The starting design is a 65-residue, three-helix minibinder set against a nuclear transport factor 2 family protein from Mycobacteroides abscessus.

Starting binder: QDPEEILERIEEKILDFLDEILGDDEDDDDFDEDDEDALAALFDANGIPFSKSSKEKVKKIRKAR

Target: MAALVPPLLASCAPRLSPEEEVRRDFDKRVEAYNAGDLARYNSFLCPSFISAINNSGLNTEPEKNLKDGLAAKGKLVVAGFDQVNISGDTATANVLLEYEKISTDVSYHPVMMTFKRANGTWKQCQI

This is the structural model for those sequences.
């Protein structure tokens, strides 16, 4: 009689926590901004949010606006990312962004952001 | 979410950003460049690249208040 021990079904690759996934996806959005890549940048925003921004008149030339901001102010820097709270497919985080080329005398303000998970990506769907 | 509700929330949040940046300075009717840069960073954090159209819209929202 031979007892065969089945091989371990090992999905041994570490998985990111939801908190780490939120930071990962926000970092990817910032990376897309810093690369001037509007299509990739928009992939981290919900389509309804993009439509609302465009309809409001806040961003009428989105490709030009992204490139002009990058040229004038430099890269976005994630200077703070804390108070991450996960509730199912919704997350909040306290985020501080700064500009590479702008004086540190600017009084930057953190903002509590809300993210929604859709198809494995944490996206911004609301302000 | 209803696009009209999103727009209303955006305008309310912009007013909140202005209150946070400008504070109680009753004598300052204009943005200086440092305040504009702080506002721009809040816009970029919220997925709205800050631009001339953003600035013009903010001025209109502020005046309507």
């Amino acid at each position: 009689m031979a007892a065969l021990v089945p091989p371990l079904l090992a999905s041994c690759a570490p998985r990111l926590s939801p908190e780490e996934e939120v930071r990962r996806d926000f970092d990817k959005r910032v990376e897309a901004y810093n690369a001037g890549d509007l299509a990739r940048y928009n992939s981290f925003l919900c389509p309804s949010f993009i439509s609302a921004i465009n309809n409001s008149g806040l961003n009428t030339e989105p490709e030009k606006n992204l490139k002009d901001g990058l040229a004038a102010k430099g890269k976005l820097v994630v200077a703070g990312f804390d108070q991450v709270n996960i509730s199912g497919d919704t997350a909040t985080a306290n985020v501080l962004l700064e500009y590479e080329k702008i004086s540190t005398d600017v009084s930057y303000h953190p903002v509590m952001m809300t993210f929604k998970r859709a198809n494995g990506t944490w996206k911004q769907c609301q302000i | 979410q209803d696009p009209e509700e999103i727009l209303e929330r955006i305008e309310e949040k912009i007013l909140d950003f202005l209150d946070e940046i400008l504070g109680d300075d009753e004598d300052d009717d204009d943005f200086d460049e440092d305040d504009e840069d702080a506002l721009a960073a809040l816009f970029d954090a919220n997925g709205i690249p800050f631009s001339k159209s953003s600035k013009e819209k903010v001025k209109k929202i502020r005046k309507a208040r």

Helix 1 lies along target F49, A52, S56 and I127 and reaches H109. Helix 2 crosses the target strands bearing L76, L97 and Y99, the following loop meets target Y41 and N65, and helix 3 rests beside target L58. All structures and binding effects described here are computed, not measured.

## A38→Q and A45→E

In helix 2, A38 grazes target V106, S107 and H109, while A45 lies against target L97 and hydrogen-bonds through its backbone to R29. Predicted binding for this variant is far weaker than for the starting design. No reliable pose emerges, so neither swap can be singled out.

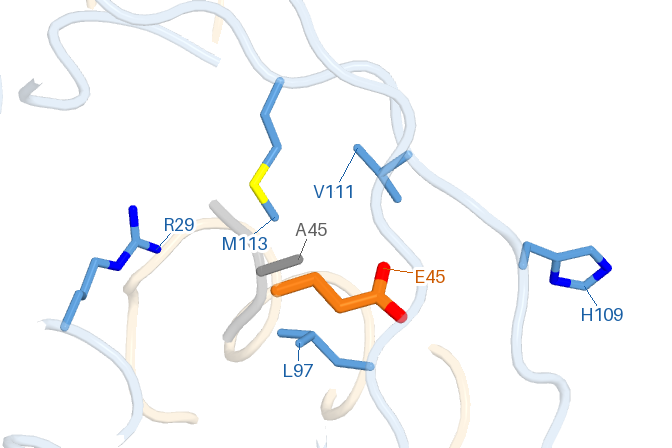
A45→E (old side chain gray, new orange) among target R29, L97, V111 and M113 (blue). Throughout, dashed lines are the polar contacts of just the one model drawn; some don't hold up in repeat predictions, and the text doesn't count them.

## A45→S and S53→K

A45 again starts against target L97 and R29, and S53, in helix 3, hydrogen-bonds to the backbone of target L58. The modelled result is a loss relative to the starting design. The binder cannot be placed with confidence, leaving the cause open.

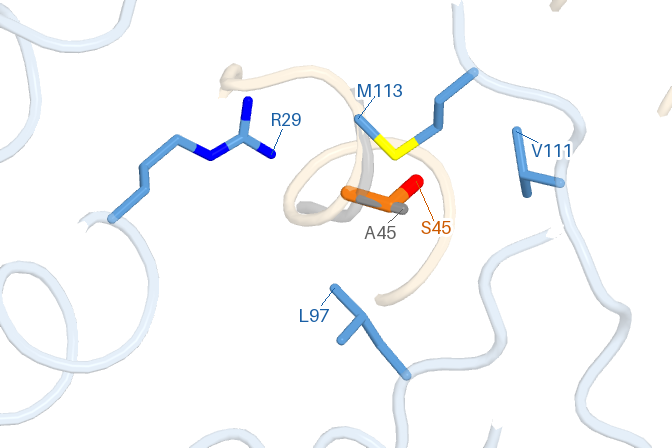
A45→S beside target R29, L97, V111 and M113.

## S54→V

S54, in helix 3, also hydrogen-bonds to the backbone of target L58. With valine, predicted affinity rises, and this variant becomes the current lead. V54 packs against that leucine, suggesting that a nonpolar contact serves better here than the hydrogen bond.

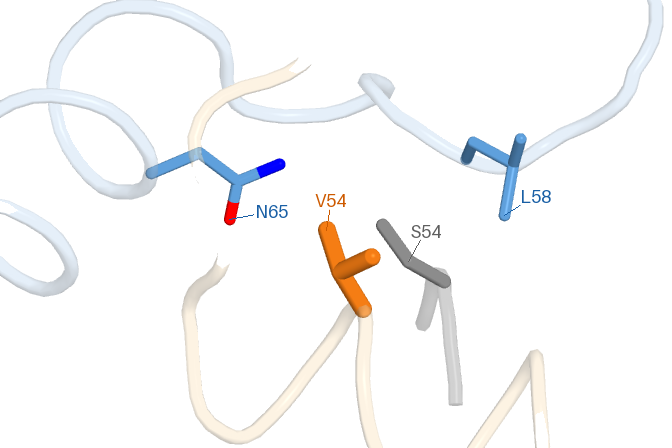
S54→V with target L58 and N65.

## S53→K

In the current lead, S53 only brushes target N65. Given lysine here, the binder's hold is expected to loosen sharply. K53 scarcely reaches target T60 and E61, while binder I10 loses target A52 and I53, and binder E36 its salt bridge to target K73. The cost may lie in this wider shift.

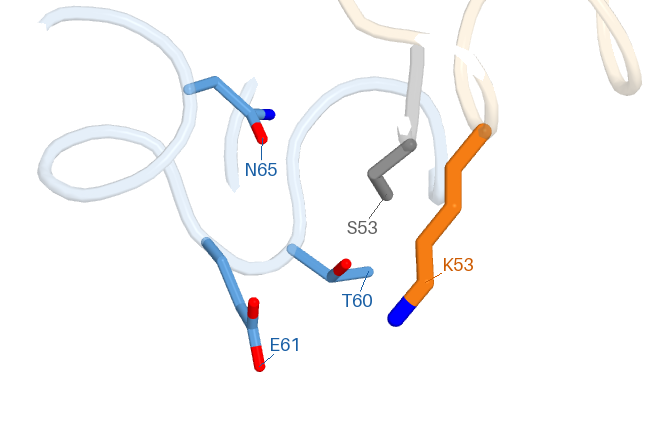
S53→K near target T60, E61 and N65.

## L7→F and K57→Q

L7, in helix 1, rests on target N55 and S56, and K57, in helix 3, on target L58. The swaps leave an about equally good predicted binder and are not kept. F7 retains its partners, and Q57 adds a hydrogen bond to the backbone of target S56. Gains and losses elsewhere may cancel.

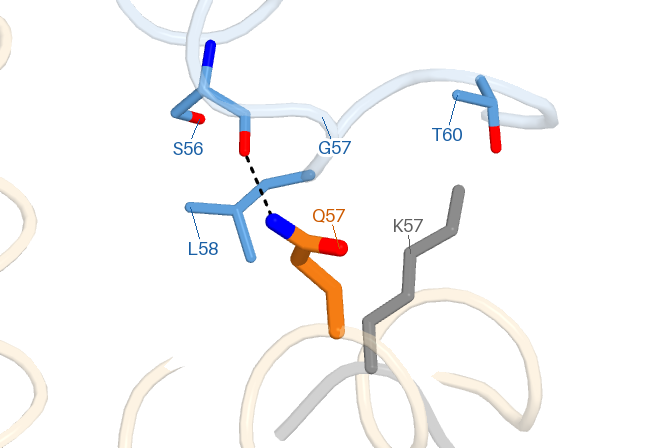
K57→Q with target S56, G57, L58 and T60.

## D34→Y

D34, in helix 2, lies against target V106. This variant's computed binding is weaker than the current lead's. Y34 keeps that contact and hydrogen-bonds to target D105, so the contacts do not explain the decline.

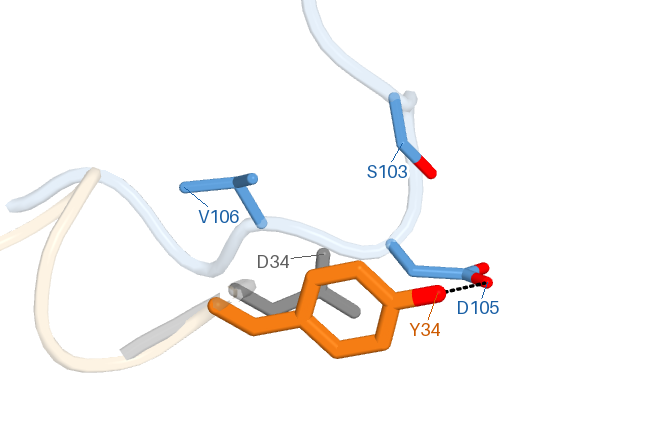
D34→Y beside target S103, D105 and V106.

## K57→F

Binder K57 leans on target L58. The predicted result of the swap is a large loss. F57 meets the same leucine, but binder I10 loses target A52 and I53, and binder I14 loses target L58. The rigid ring may be accommodated at the expense of helix 1.

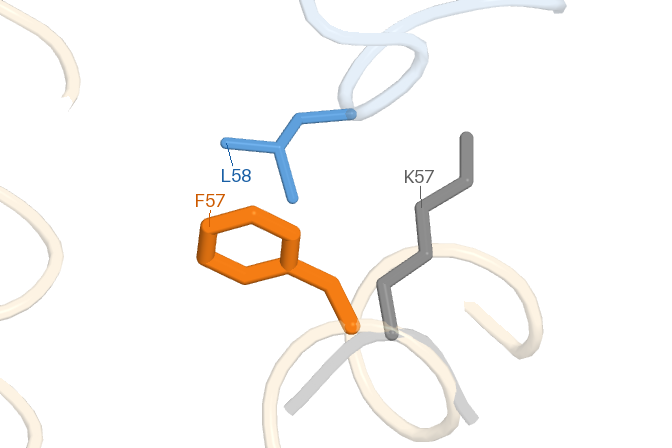
K57→F against target L58, with the old binder superposed on the new pose.

## I10→Y and D44→S

I10, in helix 1, contacts target A52, I53 and S56. D44, in helix 2, touches target L76 and hydrogen-bonds to Y99 and R29. With both swaps, modelled affinity falls. Y10 moves to target L58 and I127, and S44 keeps only the backbone bond to target R29. Either change in packing could be responsible.

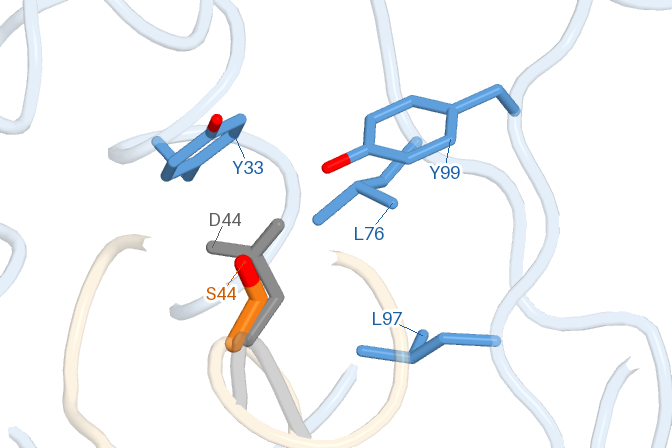
D44→S among target Y33, L76, L97 and Y99.

## E20→D

E20, in helix 1, packs against target H109 and hydrogen-bonds to it. With aspartate, the hold is predicted to loosen. D20 hardly touches the histidine, probably because the same charge now sits on a chain one carbon shorter.

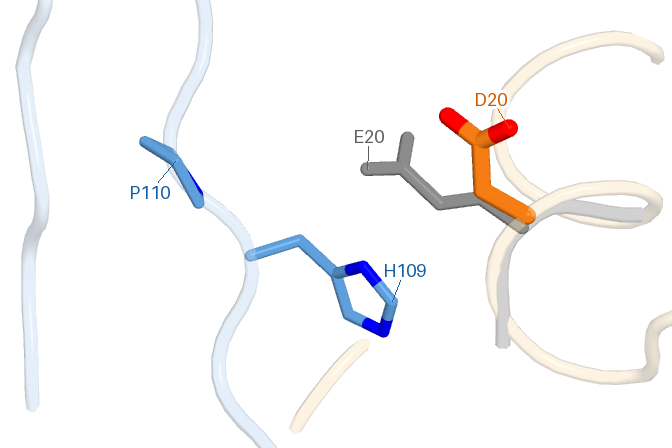
E20→D near target H109 and P110.

## L7→A and D44→V

Binder L7 contacts target N55 and S56, and binder D44 contacts target R29, L76 and Y99. The swaps yield a stronger predicted binder, and both enter the current lead. A7 still meets target S56, while V44 packs against target Y33 and L76 and forms a backbone hydrogen bond to Y41. These largely nonpolar surroundings plausibly suit valine better than a carboxylate, although neither swap is tested alone.

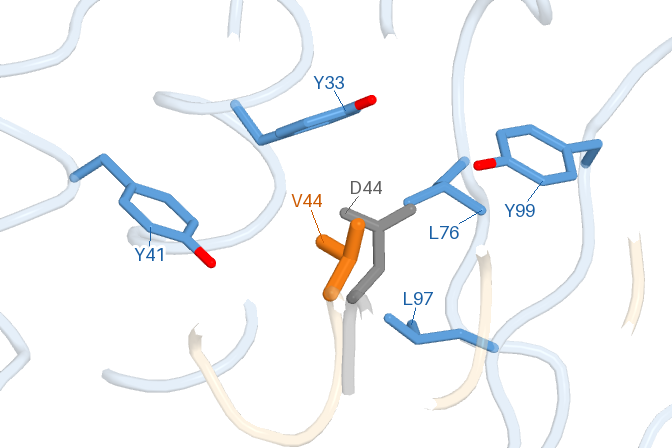
D44→V among target Y33, Y41, L76, L97 and Y99.

## E11→L

E11, in helix 1, makes glancing contact with target S56. Computed binding is stronger for this variant, which becomes the current lead. L11 only skims target L58, but binder P3 and A7 settle onto target A52 as binder I10 leaves it. The benefit may come indirectly, from reseating the helix.

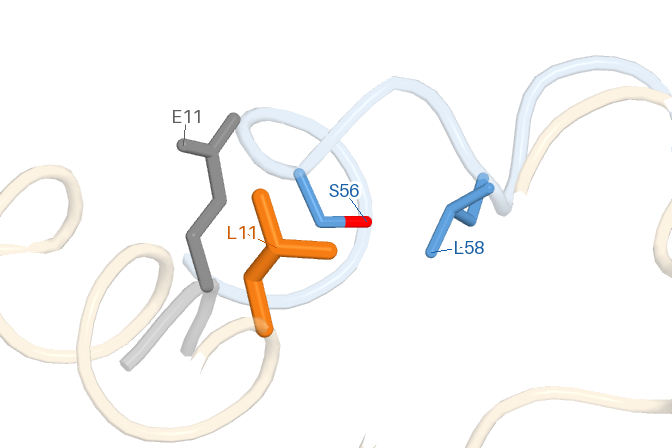
E11→L near target S56 and L58.

## I61→L

I61, in helix 3, sits against target L58. The modelled outcome is a loss relative to the current lead. L61 has the same partner, so the contacts offer no explanation, though side-chain branching may matter.

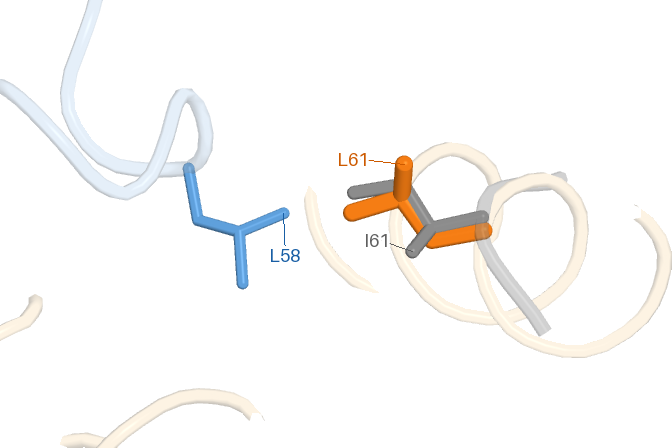
I61→L against target L58.

## E4→K and A38→L

E4, in helix 1, grazes target N55, and binder A38 now rests on target Y108. With these swaps, predicted affinity drops. K4 finds no lasting partner, and L38 adds target H109, while binder A45 loses target V111 and binder G47 its bond to target Y41. Extra bulk may displace helix 2, but the charge reversal could also contribute.

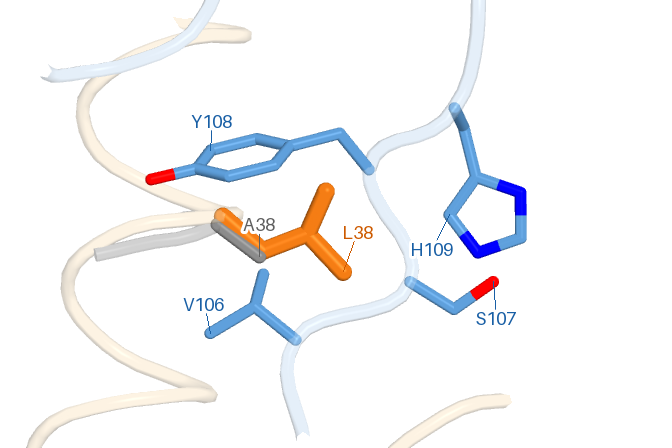
A38→L beside target V106, S107, Y108 and H109.

## S53→K in a new background

Binder S53 now lies at the fringe of target E61 and N65. With lysine, the hold is expected to stay about the same, and the swap is not kept. K53 forms a salt bridge with target E61, perhaps offsetting a cost. The contrast with its earlier large loss suggests that its effect depends on the surrounding design.

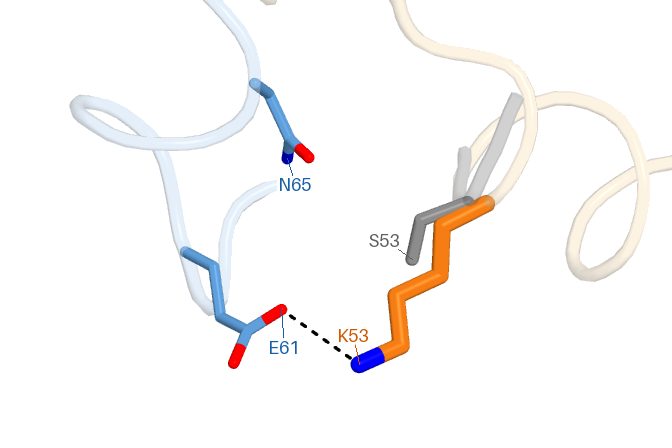
S53→K with target E61 and N65.

## A41→K

A41, in helix 2, contacts target L97 and Y108. Lysine leaves a comparable predicted binder, and the current lead stands. K41 pairs with target E98 and hydrogen-bonds to the backbone of L97, but binder E33 and D37 lose their salt bridges to target K101, apparently an even trade.

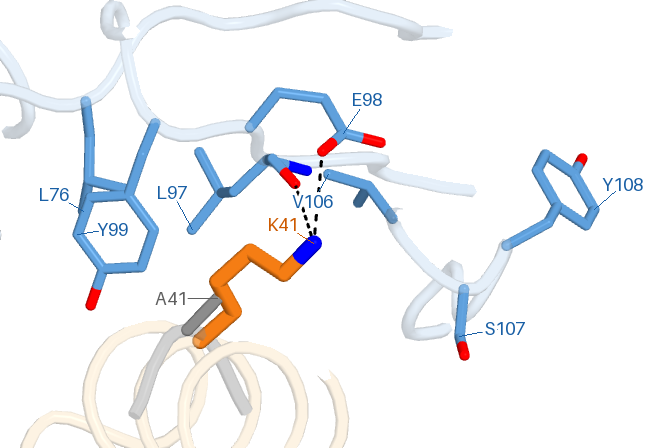
A41→K among target L97, E98, Y99 and Y108.

## R9→M and A41→K

R9, in helix 1, brushes target I127, and binder A41 lies on target L97 and Y108. Modelled binding is on par with the current lead, which is retained. M9 packs against target I127 as binder K13 withdraws from it, and K41 again pairs with target E98 as binder E33 loses target K101. Contacts seem to be exchanged rather than added.

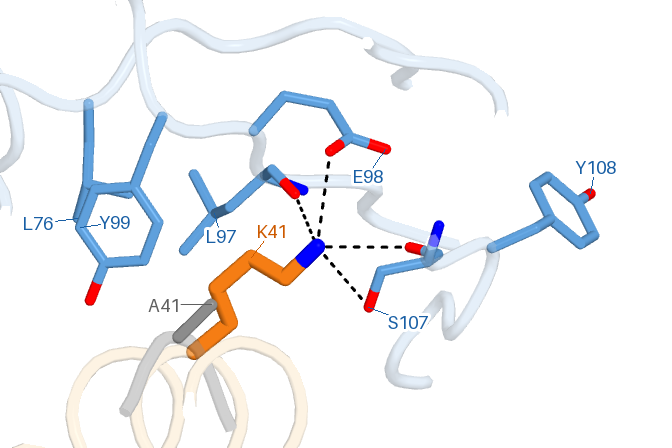
A41→K with target L97, E98, Y99 and S107.

## F50→Y

F50, in the binder's loop, lies against target K73. The predicted result is parity, and phenylalanine stays. Y50 makes the same contact, suggesting that the hydroxyl adds little.

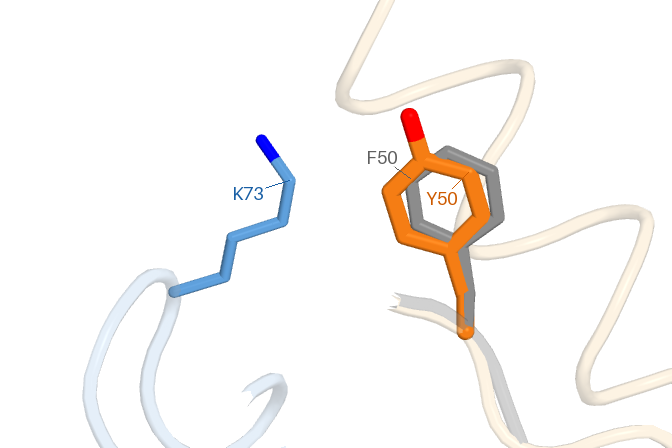
F50→Y beside target K73.

## K57→N and I61→L

Binder K57 now hydrogen-bonds to target T60, and binder I61 touches target L58. With both swaps, computed affinity falls. N57 bonds instead to the backbone of target G57 and L58, and L61 keeps its partner. Since I61→L is unfavorable alone, it may account for the decline.

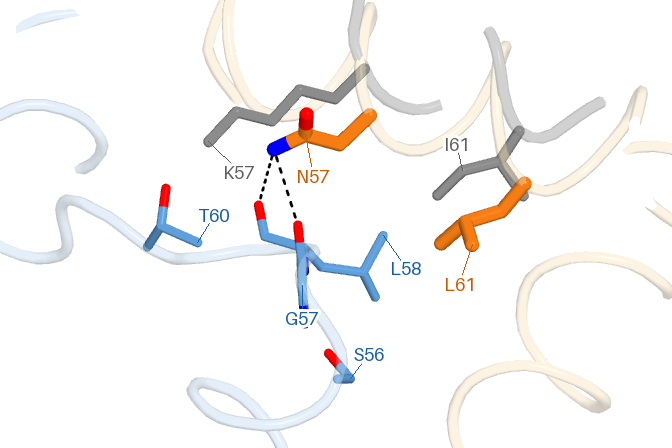
K57→N and I61→L with target S56, G57, L58 and T60.

## L11→S

Binder L11 has only slight contact with target L58. Given serine, the hold is predicted to loosen. S11 has no persistent partner, and binder P3 leaves target S51 and A52 as binder I10 returns to target A52 and I53. This partly undoes the shift seen with E11→L, suggesting that leucine's nonpolar bulk or helical preference matters beyond the removal of charge.

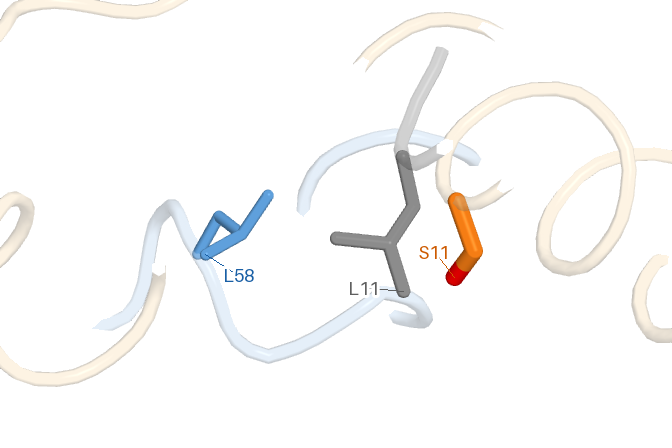
L11→S near target L58.

## The resulting design

The best design carries L7→A, E11→L, D44→V and S54→V. Its interface is modelled with confidence, and its predicted binding is far stronger than at the start.

Final binder: QDPEEIAERILEKILDFLDEILGDDEDDDDFDEDDEDALAALFVANGIPFSKSVKEKVKKIRKAR

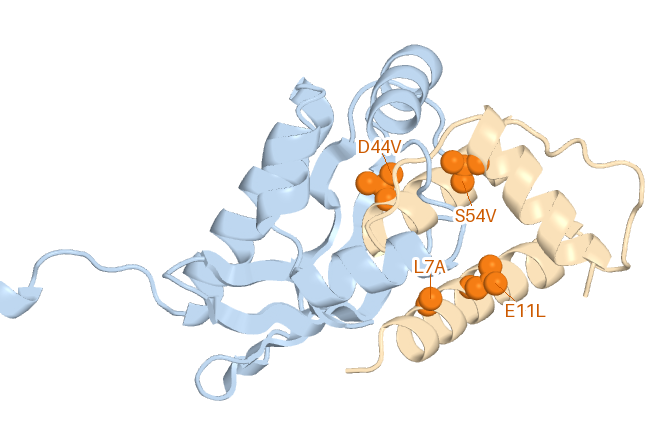
The final complex, with the target pale blue, the binder pale orange and the changed side chains as orange spheres.

The predictions favor a largely nonpolar interface built from modest side chains. In helix 1, P3, I6, A7 and I10 cover the surface around target F49, A52, S56 and I127, with leucine preferred at the marginal position 11. In helix 2, alanines at 38, 41 and 45 fit against target Y108, L97 and V111, and V44, introduced together with A7, meets target Y33, Y41 and L76. Binder F43, I48, V58 and I61 surround target L58, and valine is preferred to serine at binder position 54, which ends up against target N65. Polar contacts complete the site, with the binder's acidic E33, E36 and D37 facing target K73 and K101, and binder K57 bonding to target T60.

The predictions disfavor tyrosine at binder position 34, phenylalanine at 57, a shortened acid at 20, serine at 11 and leucine at 61. Larger residues at 10, 38 and 45 are suspect, though tested only in paired swaps, and lysine at 53 is at best neutral. New salt bridges from positions 41 and 53 bring no predicted gain, whereas every improvement includes replacing a polar side chain with an aliphatic one.